# Mutational analysis of a minibinder against a bacterial HigA family protein

The target, a bacterial HigA family protein, is represented by the sequence: MKMHNPPHVGEIINETLIESNLDIATCANMLNAELSFTQQLVNGQININAELAEKLSRRLGSSPNFWLNIQNNHIKNLTE

The starting design, a minibinder of 78 residues, has the sequence: EEEEEEDEALAALLTGFSVKDLREALRFYINILINIIKKAKTTKADRKEVLKRIKRVFRRILRIFRAFIEALRKELQQ

In silico complex, binder last:
């Protein structure tokens, strides 16, 4: 039976890029990050920190707490 | 079926958000919805696919709004 897990923050980032018609290379440039890092991020392979959350809020919108709370809720459901 | 799973995942995602955070999340997804509509007006997008995306994003907005109302109720019970 599949569990109802909150999405990794990378999934929300990826959905935002798709809806905004932005590609991964543009996202990497917006975050001032390497392409490989950005690909790992949207694939849910790495977690964000407060600095990256601030960049996400400035470039994609919302607030740093929005991005961090998504991540924390995902992590919280993994440990159970 | 998959929409029900997304609904429950979104509710879990919003757990513990403050009133301010929920307001910002609401504004964020409203802007995404507006952009989908603007893009659909300026491109030759598949109408069925555009409506599917609009419905999905709108459902997220409704759930965030519900969570926002619940958070406000908690603040008003001081």
């Amino acid at each position: 039976m599949k569990m109802h897990n909150p999405p990794h923050v990378g999934e929300i980032i990826n959905e935002t890029l798709i809806e905004s018609n932005l590609d991964i290379a543009t996202c990497a440039n917006m975050l001032n990050a390497e392409l490989s890092f950005t690909q790992q991020l949207v694939n849910g392979q790495i977690n964000i920190n407060a600095e990256l959350a601030e960049k996400l809020s400035r470039r994609l919108g919302s607030s740093p707490n929005f991005w961090l709370n998504i991540q924390n809720n995902h992590i919280k459901n993994l440990t159970e | 079926e998959e929409e029900e799973e997304e609904d429950e995942a979104l509710a879990a995602l919003l757990t513990g958000f403050s009133v301010k955070d929920l307001r910002e999340a609401l504004r964020f997804y409203i802007n995404i919805l507006i952009n989908i509509i603007k893009k659909a007006k300026t491109t030759k997008a598949d109408r069925k696919e555009v409506l599917k995306r609009i419905k999905r994003v709108f459902r997220r907005i409704l759930r965030i709004f519900r969570a926002f109302i619940e958070a406000l109720r908690k603040e008003l019970q001081q």

The site comprises the target's N-terminal loop (His4, Pro6, Pro7), a helix bearing the acidic Glu15 and Glu19, and a partly hydrophobic stretch from Gly61 to Asn73. In the starting design, binder helix 1 lies against the N-terminal loop and reaches target Ile70 and Asn73. Helix 2 runs across target Phe66 and Trp67 toward Glu19, and helix 3 presents arginines to the two glutamates.

All structures and changes in binding described here are computed from predicted interfaces, and none is measured. Each variant is made from, and compared with, the best design so far, called the working design. Mutations are always in the binder.

## Glu8 to Ser, Phe28 to Leu and Arg53 to Leu

One would expect this variant to bind the target more weakly than the starting design. Beforehand, Glu8 hydrogen-bonds to target His4, Arg53 forms a salt bridge with target Glu19, and Phe28 nestles among target Thr16, Gly61, Ser62, Phe66 and Trp67. The mutations remove two charges and an aromatic ring, any of which could matter. The variant cannot be placed reliably on the target and is discarded.

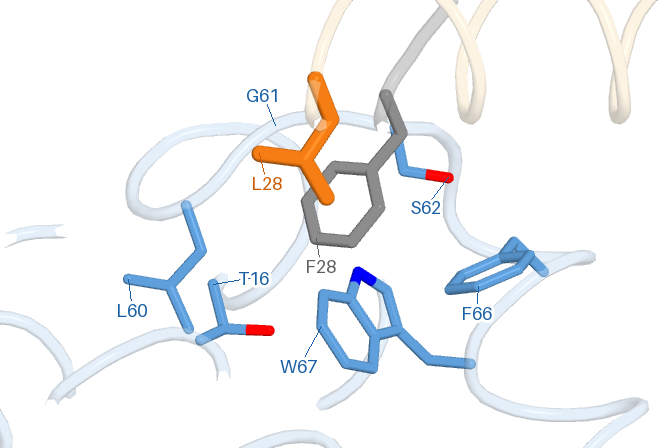
Phe28 to Leu, with the old side chain in gray, the new one in orange, and target Thr16, Leu60, Gly61, Ser62, Phe66 and Trp67 in blue. In every panel, a dashed line is a polar contact in that particular model; the text goes by what most predictions agree on, which may be fewer bonds.

## Phe17 to Lys and Arg60 to Tyr

These mutations are predicted to render the binder less potent at binding the target. Phe17, in a binder loop, rests against target Phe66 and Asn69, while Arg60 in helix 3 pairs with target Glu15. Lysine would bring charge to a partly nonpolar surface, and tyrosine cannot form a salt bridge. Either could be responsible, as no dependable pose emerges.

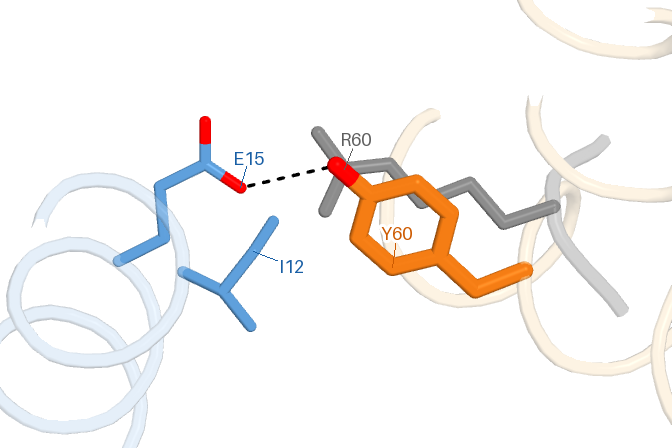
Arg60 to Tyr, beside target Ile12 and Glu15.

## Glu8 to Tyr and Leu14 to His

If this pair is introduced in helix 1, the computed verdict for binding is impairment. Glu8 lies against target His4 and hydrogen-bonds to it, whereas Leu14 only grazes target Asn73. Replacing the carboxylate with a bulky ring may disrupt the histidine contact, but the variant's placement is uncertain and His14 could also contribute. The starting design is retained.

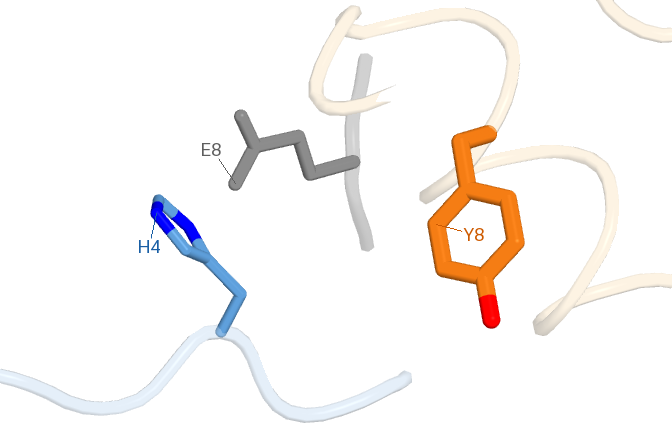
Glu8 to Tyr near target His4, with the variant superposed on the earlier design's pose.

## Ala9 to Arg and Lys39 to Gln

For these two mutations, the predicted call is better binding. Ala9 in helix 1 scarcely reaches target Pro7, but the long, positive Arg9 forms a salt bridge with target Glu11. In helix 2, the packing of Lys39 against target Asn21 gives way to glancing contact between Gln39 and target Ser20 and Asn21. The new charge pair is a plausible source of the gain, although it is not tested alone. Both mutations enter the working design.

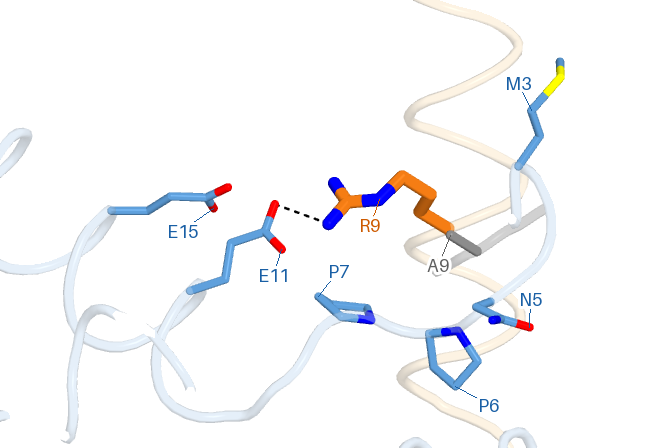
Ala9 to Arg, with target Met3, Asn5, Pro6, Pro7, Glu11 and Glu15.

## Arg9 to Ala, Thr15 to Gln and Tyr29 to Arg

Following these mutations, the target is expected to be bound worse than by the working design. Alanine cannot keep the salt bridge from Arg9 to target Glu11. Thr15 has a backbone hydrogen bond with target Asn73, and Tyr29 lightly brushes target Ile12, a nonpolar neighbour that may suit arginine poorly. The variant has no well-defined pose, the three effects cannot be separated, and Arg9 stays.

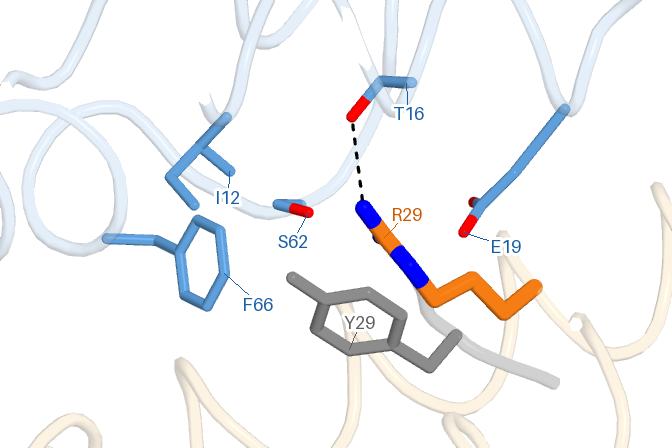
Tyr29 to Arg, among target Ile12, Thr16, Glu19, Ser62 and Phe66.

## Asp21 to Thr

The Asp21 to Thr variant would be expected to bind more tightly than the working design. Asp21, early in helix 2, hydrogen-bonds to target Asn69. Threonine keeps a hydrogen bond and also packs against that residue. A neutral amide needs no charged partner, so a small side chain offering both a hydroxyl and a methyl group probably fits better. Thr21 is carried forward.

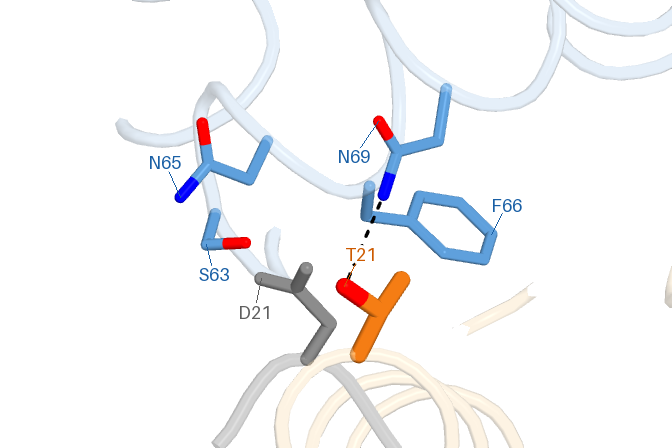
Asp21 to Thr, with target Ser63, Asn65, Phe66 and Asn69.

## Lys20 to Ser, Ile32 to Leu and Ala40 to Gly

As modelled, these helix 2 mutations make the binder more potent at binding the target. Leu32 lies against target Glu19 as Ile32 does, and positions 20 and 40 have no persistent target contact before or after. Elsewhere, binder Ala12 gains packing on target His4, while binder Glu24 loses its packing on target Ser63. This exchange does not clearly explain the gain. All three mutations are kept.

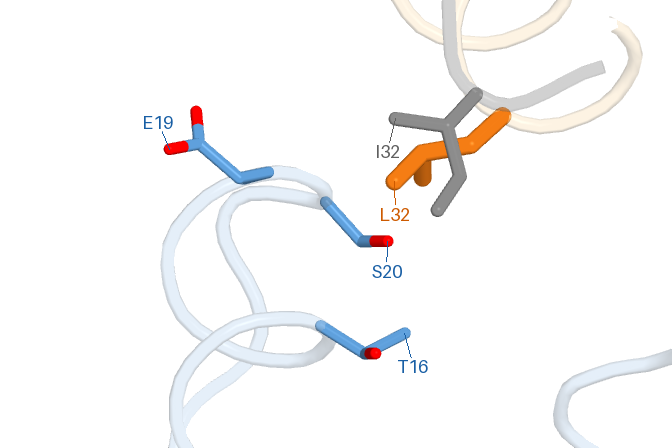
Ile32 to Leu, beside target Thr16, Glu19 and Ser20.

## Leu13 to Val, Phe17 to Met and Ala25 to Met

When these three are introduced, the predicted verdict is a large impairment. In the working design, Leu13 spans target Pro7, Ile12 and Ile70 and has a backbone hydrogen bond with target Asn73. Phe17 leans on target Asn69 and Ile70, and Ala25 on target Phe66. Valine is shorter than leucine and less suited to a helix, while methionine at position 25 may crowd the target's ring. No credible pose is available to test these inferences, and the variant is dropped.

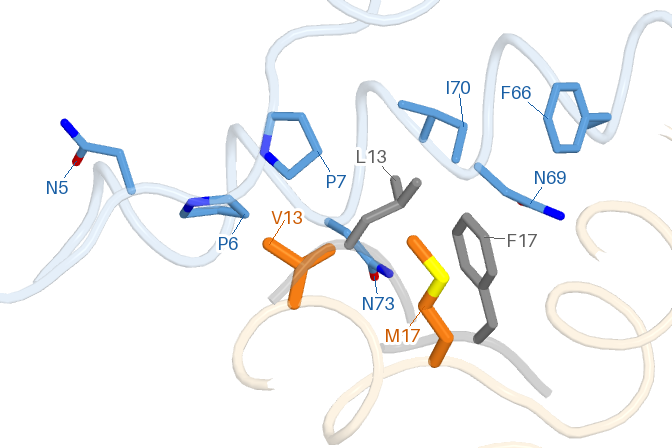
Leu13 to Val and Phe17 to Met, with target Asn5, Pro6, Pro7, Phe66, Asn69, Ile70 and Asn73.

## Glu1 to Ser

The computed call on Glu1 to Ser is better binding. Neither residue, at the binder's N-terminus, holds a contact with the target, although binder Glu8 regains its hydrogen bond to target His4. Removing a negative charge from a very acidic segment might help indirectly, but no direct contact accounts for the result. Ser1 joins the working design.

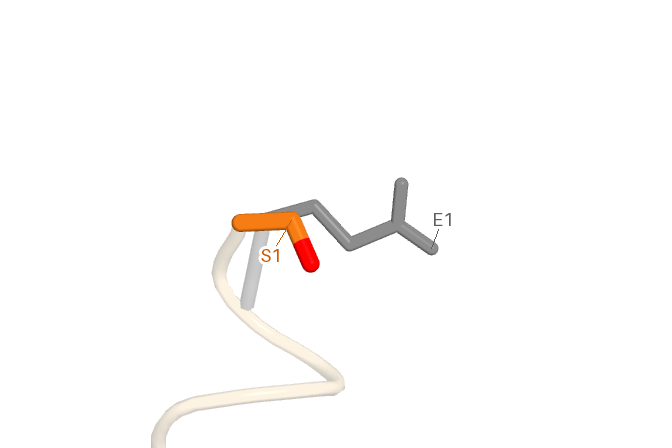
Glu1 to Ser, with no target residue near enough to be drawn.

## Glu5 to Gly, Ala12 to Val and Ala25 to Leu

After these mutations, the target is predicted to be bound far worse than by the working design. Glu5 only skims target His4, whereas Ala12 sits against it and Ala25 against target Phe66. Enlarging both alanines may hold the surfaces apart, and glycine and valine may also destabilize helix 1. The variant's position on the target is unresolved, no single mutation can be blamed, and none is kept.

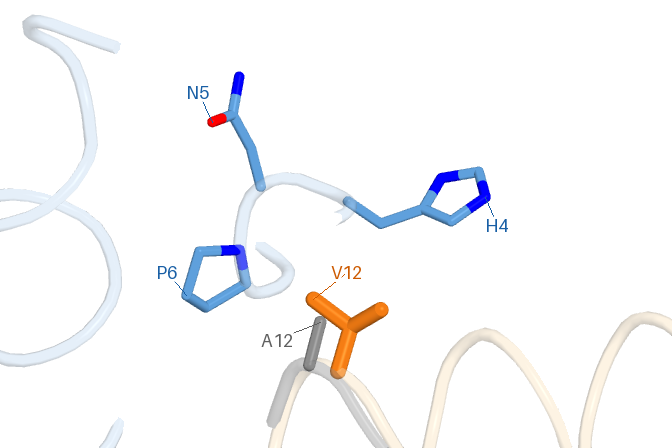
Ala12 to Val near target His4, Asn5 and Pro6, with the variant superposed on the earlier design's pose.

## Phe17 to Leu, Glu49 to Asp and Phe65 to Tyr

One would expect tighter binding from this variant than from the working design. Phe17 packs against target Ile70, while Leu17 makes only slight contact with target Asn69 and Asn73. Positions 49 and 65 in helix 3 have no lasting target contact in either form. Binder Arg9, however, gains a hydrogen bond to the backbone of target Asn5 and packing against target Pro7, as binder Ala12 loses its packing on target His4. The benefit may come from this resettling on the N-terminal loop. The three mutations are adopted together.

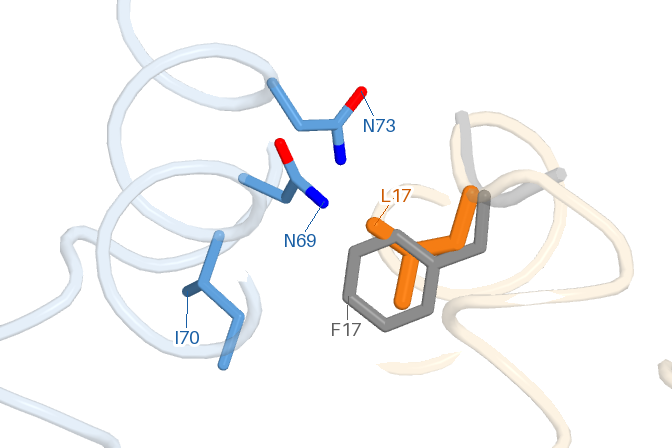
Phe17 to Leu, beside target Asn69, Ile70 and Asn73.

## Ala25 to Leu

Ala25 to Leu alone is predicted to leave the binder less potent at binding the target. Leucine still meets target Phe66, but binder Leu13 loses its packing on target Ile70 and its backbone hydrogen bond with target Asn73, and binder Phe28 loses target Gly61. New contacts, from binder Leu17 to target Ile70 and from binder Tyr29 to target Glu15, apparently do not compensate. In this background the larger side chain seems to displace its neighbours, and Ala25 is retained.

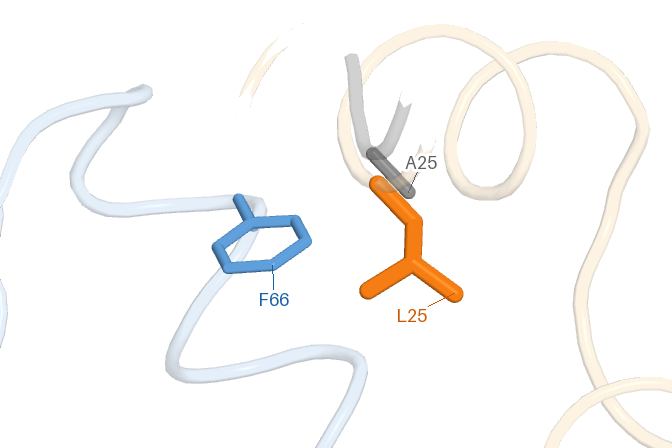
Ala25 to Leu, against target Phe66.

## Thr15 to Lys

If Thr15 to Lys is introduced, the modelled verdict is essentially no change in binding. By this stage Thr15, at the end of helix 1, has no stable contact with the target, and lysine makes none either. The added charge appears to find no partner, and the working design is unchanged.

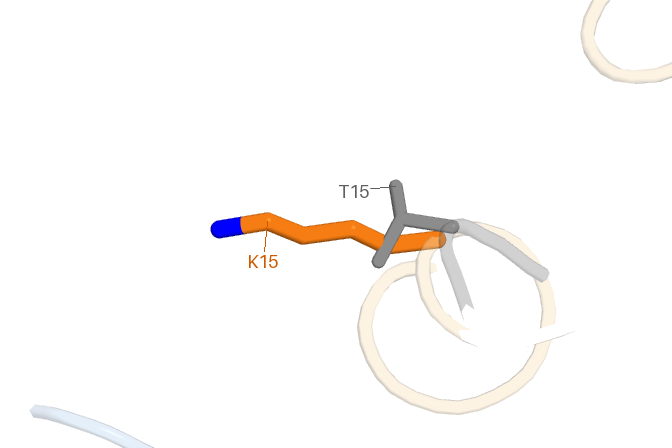
Thr15 to Lys, with no target residue within drawing range.

## Phe28 to Met

For Phe28 to Met, the predicted call is far worse binding. Methionine keeps contact with target Phe66 and Trp67 but loses target Thr16, Gly61 and Ser62. Binder Leu17 gains packing on target Ile70, and binder Thr21 on target Phe66, without making good the loss. A slender, flexible chain probably cannot fill the pocket that the broad, rigid ring occupies. Phe28 stays.

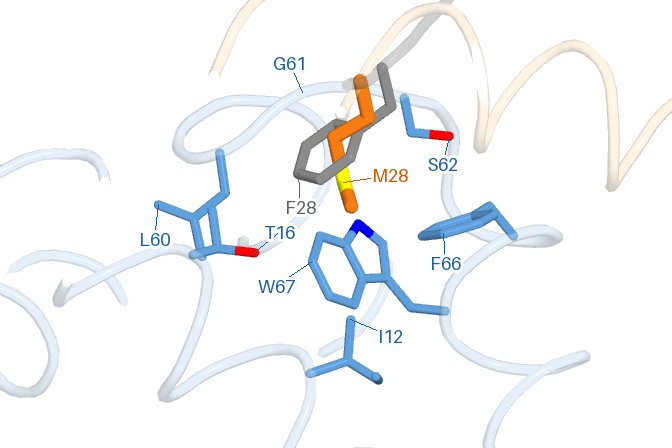
Phe28 to Met, among target Ile12, Thr16, Leu60, Gly61, Ser62, Phe66 and Trp67.

## Thr15 to Lys and Gln77 to Ala

Following this pair, the target is expected to be bound about as well as by the working design. Neither position engages the target steadily, before or after. Binder Arg9 loses its hydrogen bond to the backbone of target Asn5, which suggests that this bond contributes little by itself. Neither mutation is adopted.

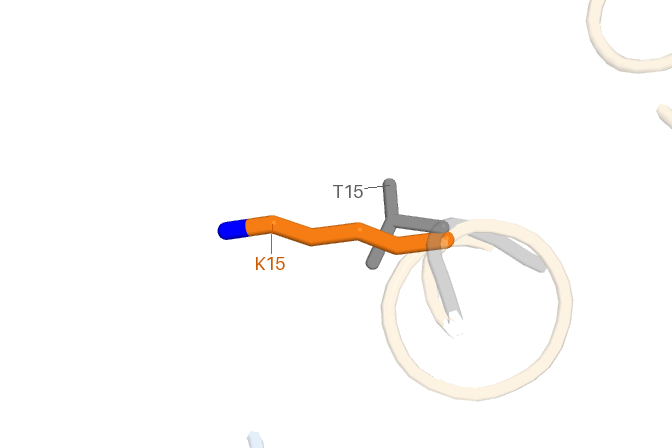
Thr15 to Lys in the double variant, with no target residue close enough to show.

## Ala25 to Leu and Ile64 to Thr

This variant would be expected to bind about as tightly as the working design. Leu25, like alanine, rests on target Phe66, and position 64 in helix 3 has no regular target contact with either side chain. Binder Phe28 loses its packing on target Ser62, but binder Leu13 keeps the contacts it loses with Ala25 to Leu alone. The smaller Thr64 may let the bundle accommodate leucine, although the contacts do not show how. The variant is not taken forward.

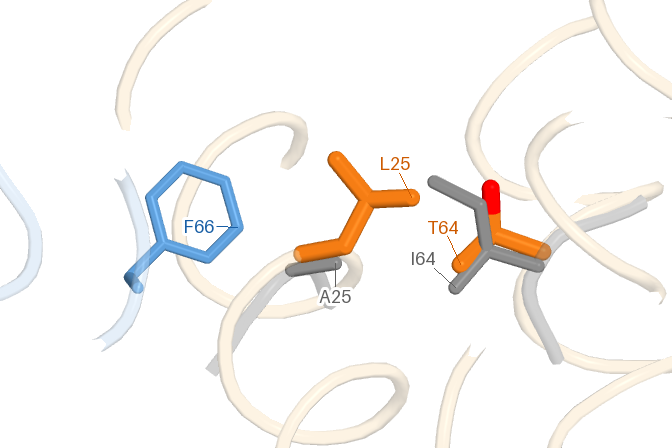
Ala25 to Leu and Ile64 to Thr, with target Phe66.

## The final design

The best design overall is the one reached with Phe17 to Leu, Glu49 to Asp and Phe65 to Tyr. It also carries Ser1, Arg9, Ser20, Thr21, Leu32, Gln39 and Gly40 from earlier variants. Its interface is modelled with confidence, and it is predicted to bind far better than the starting design.

Its sequence is: SEEEEEDERLAALLTGLSVSTLREALRFYINLLINIIKQGKTTKADRKDVLKRIKRVFRRILRIYRAFIEALRKELQQ

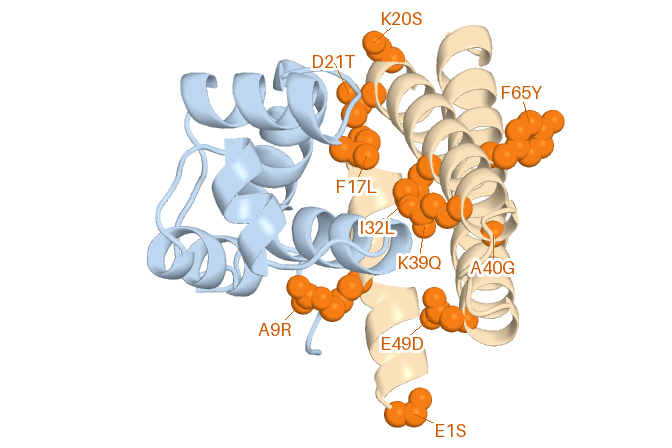
The whole final complex, with the target in pale blue, the binder in pale orange and the side chains that differ from the start as orange spheres.

## What the target wants from a binder

The predictions favor a hydrophobic centre built on an aromatic ring at binder position 28, set among target Thr16, Gly61, Ser62, Phe66 and Trp67. Beside it, binder Leu13 bridges target Pro7 and Ile70, and small alanines at positions 12 and 25 fit against target Pro6 and Phe66, respectively. At position 21, threonine is favored over aspartate as the partner of target Asn69.

Around this centre, the favored designs meet the target's acidic helix with positive charge: binder Arg9, Arg60 and Arg56 pair with target Glu11, Glu15 and Glu19, respectively. Binder Leu32, Ile36, Arg53 and Val57 also surround target Glu19. Hydrogen bonds complete the rim, from binder Glu8 to target His4, binder Glu24 to target Ser63, and binder Gln39 to the backbone of target Ser20.

The predictions argue most clearly against exchanging the ring of binder Phe28 for methionine. Leucine at position 25 is neutral at best, depending on the rest of the bundle. Shortening Leu13, enlarging Ala12, putting lysine at position 17, and replacing Glu8 or the arginines at positions 9, 53 and 60 all accompany weaker predicted binding, although each is tested only alongside other mutations.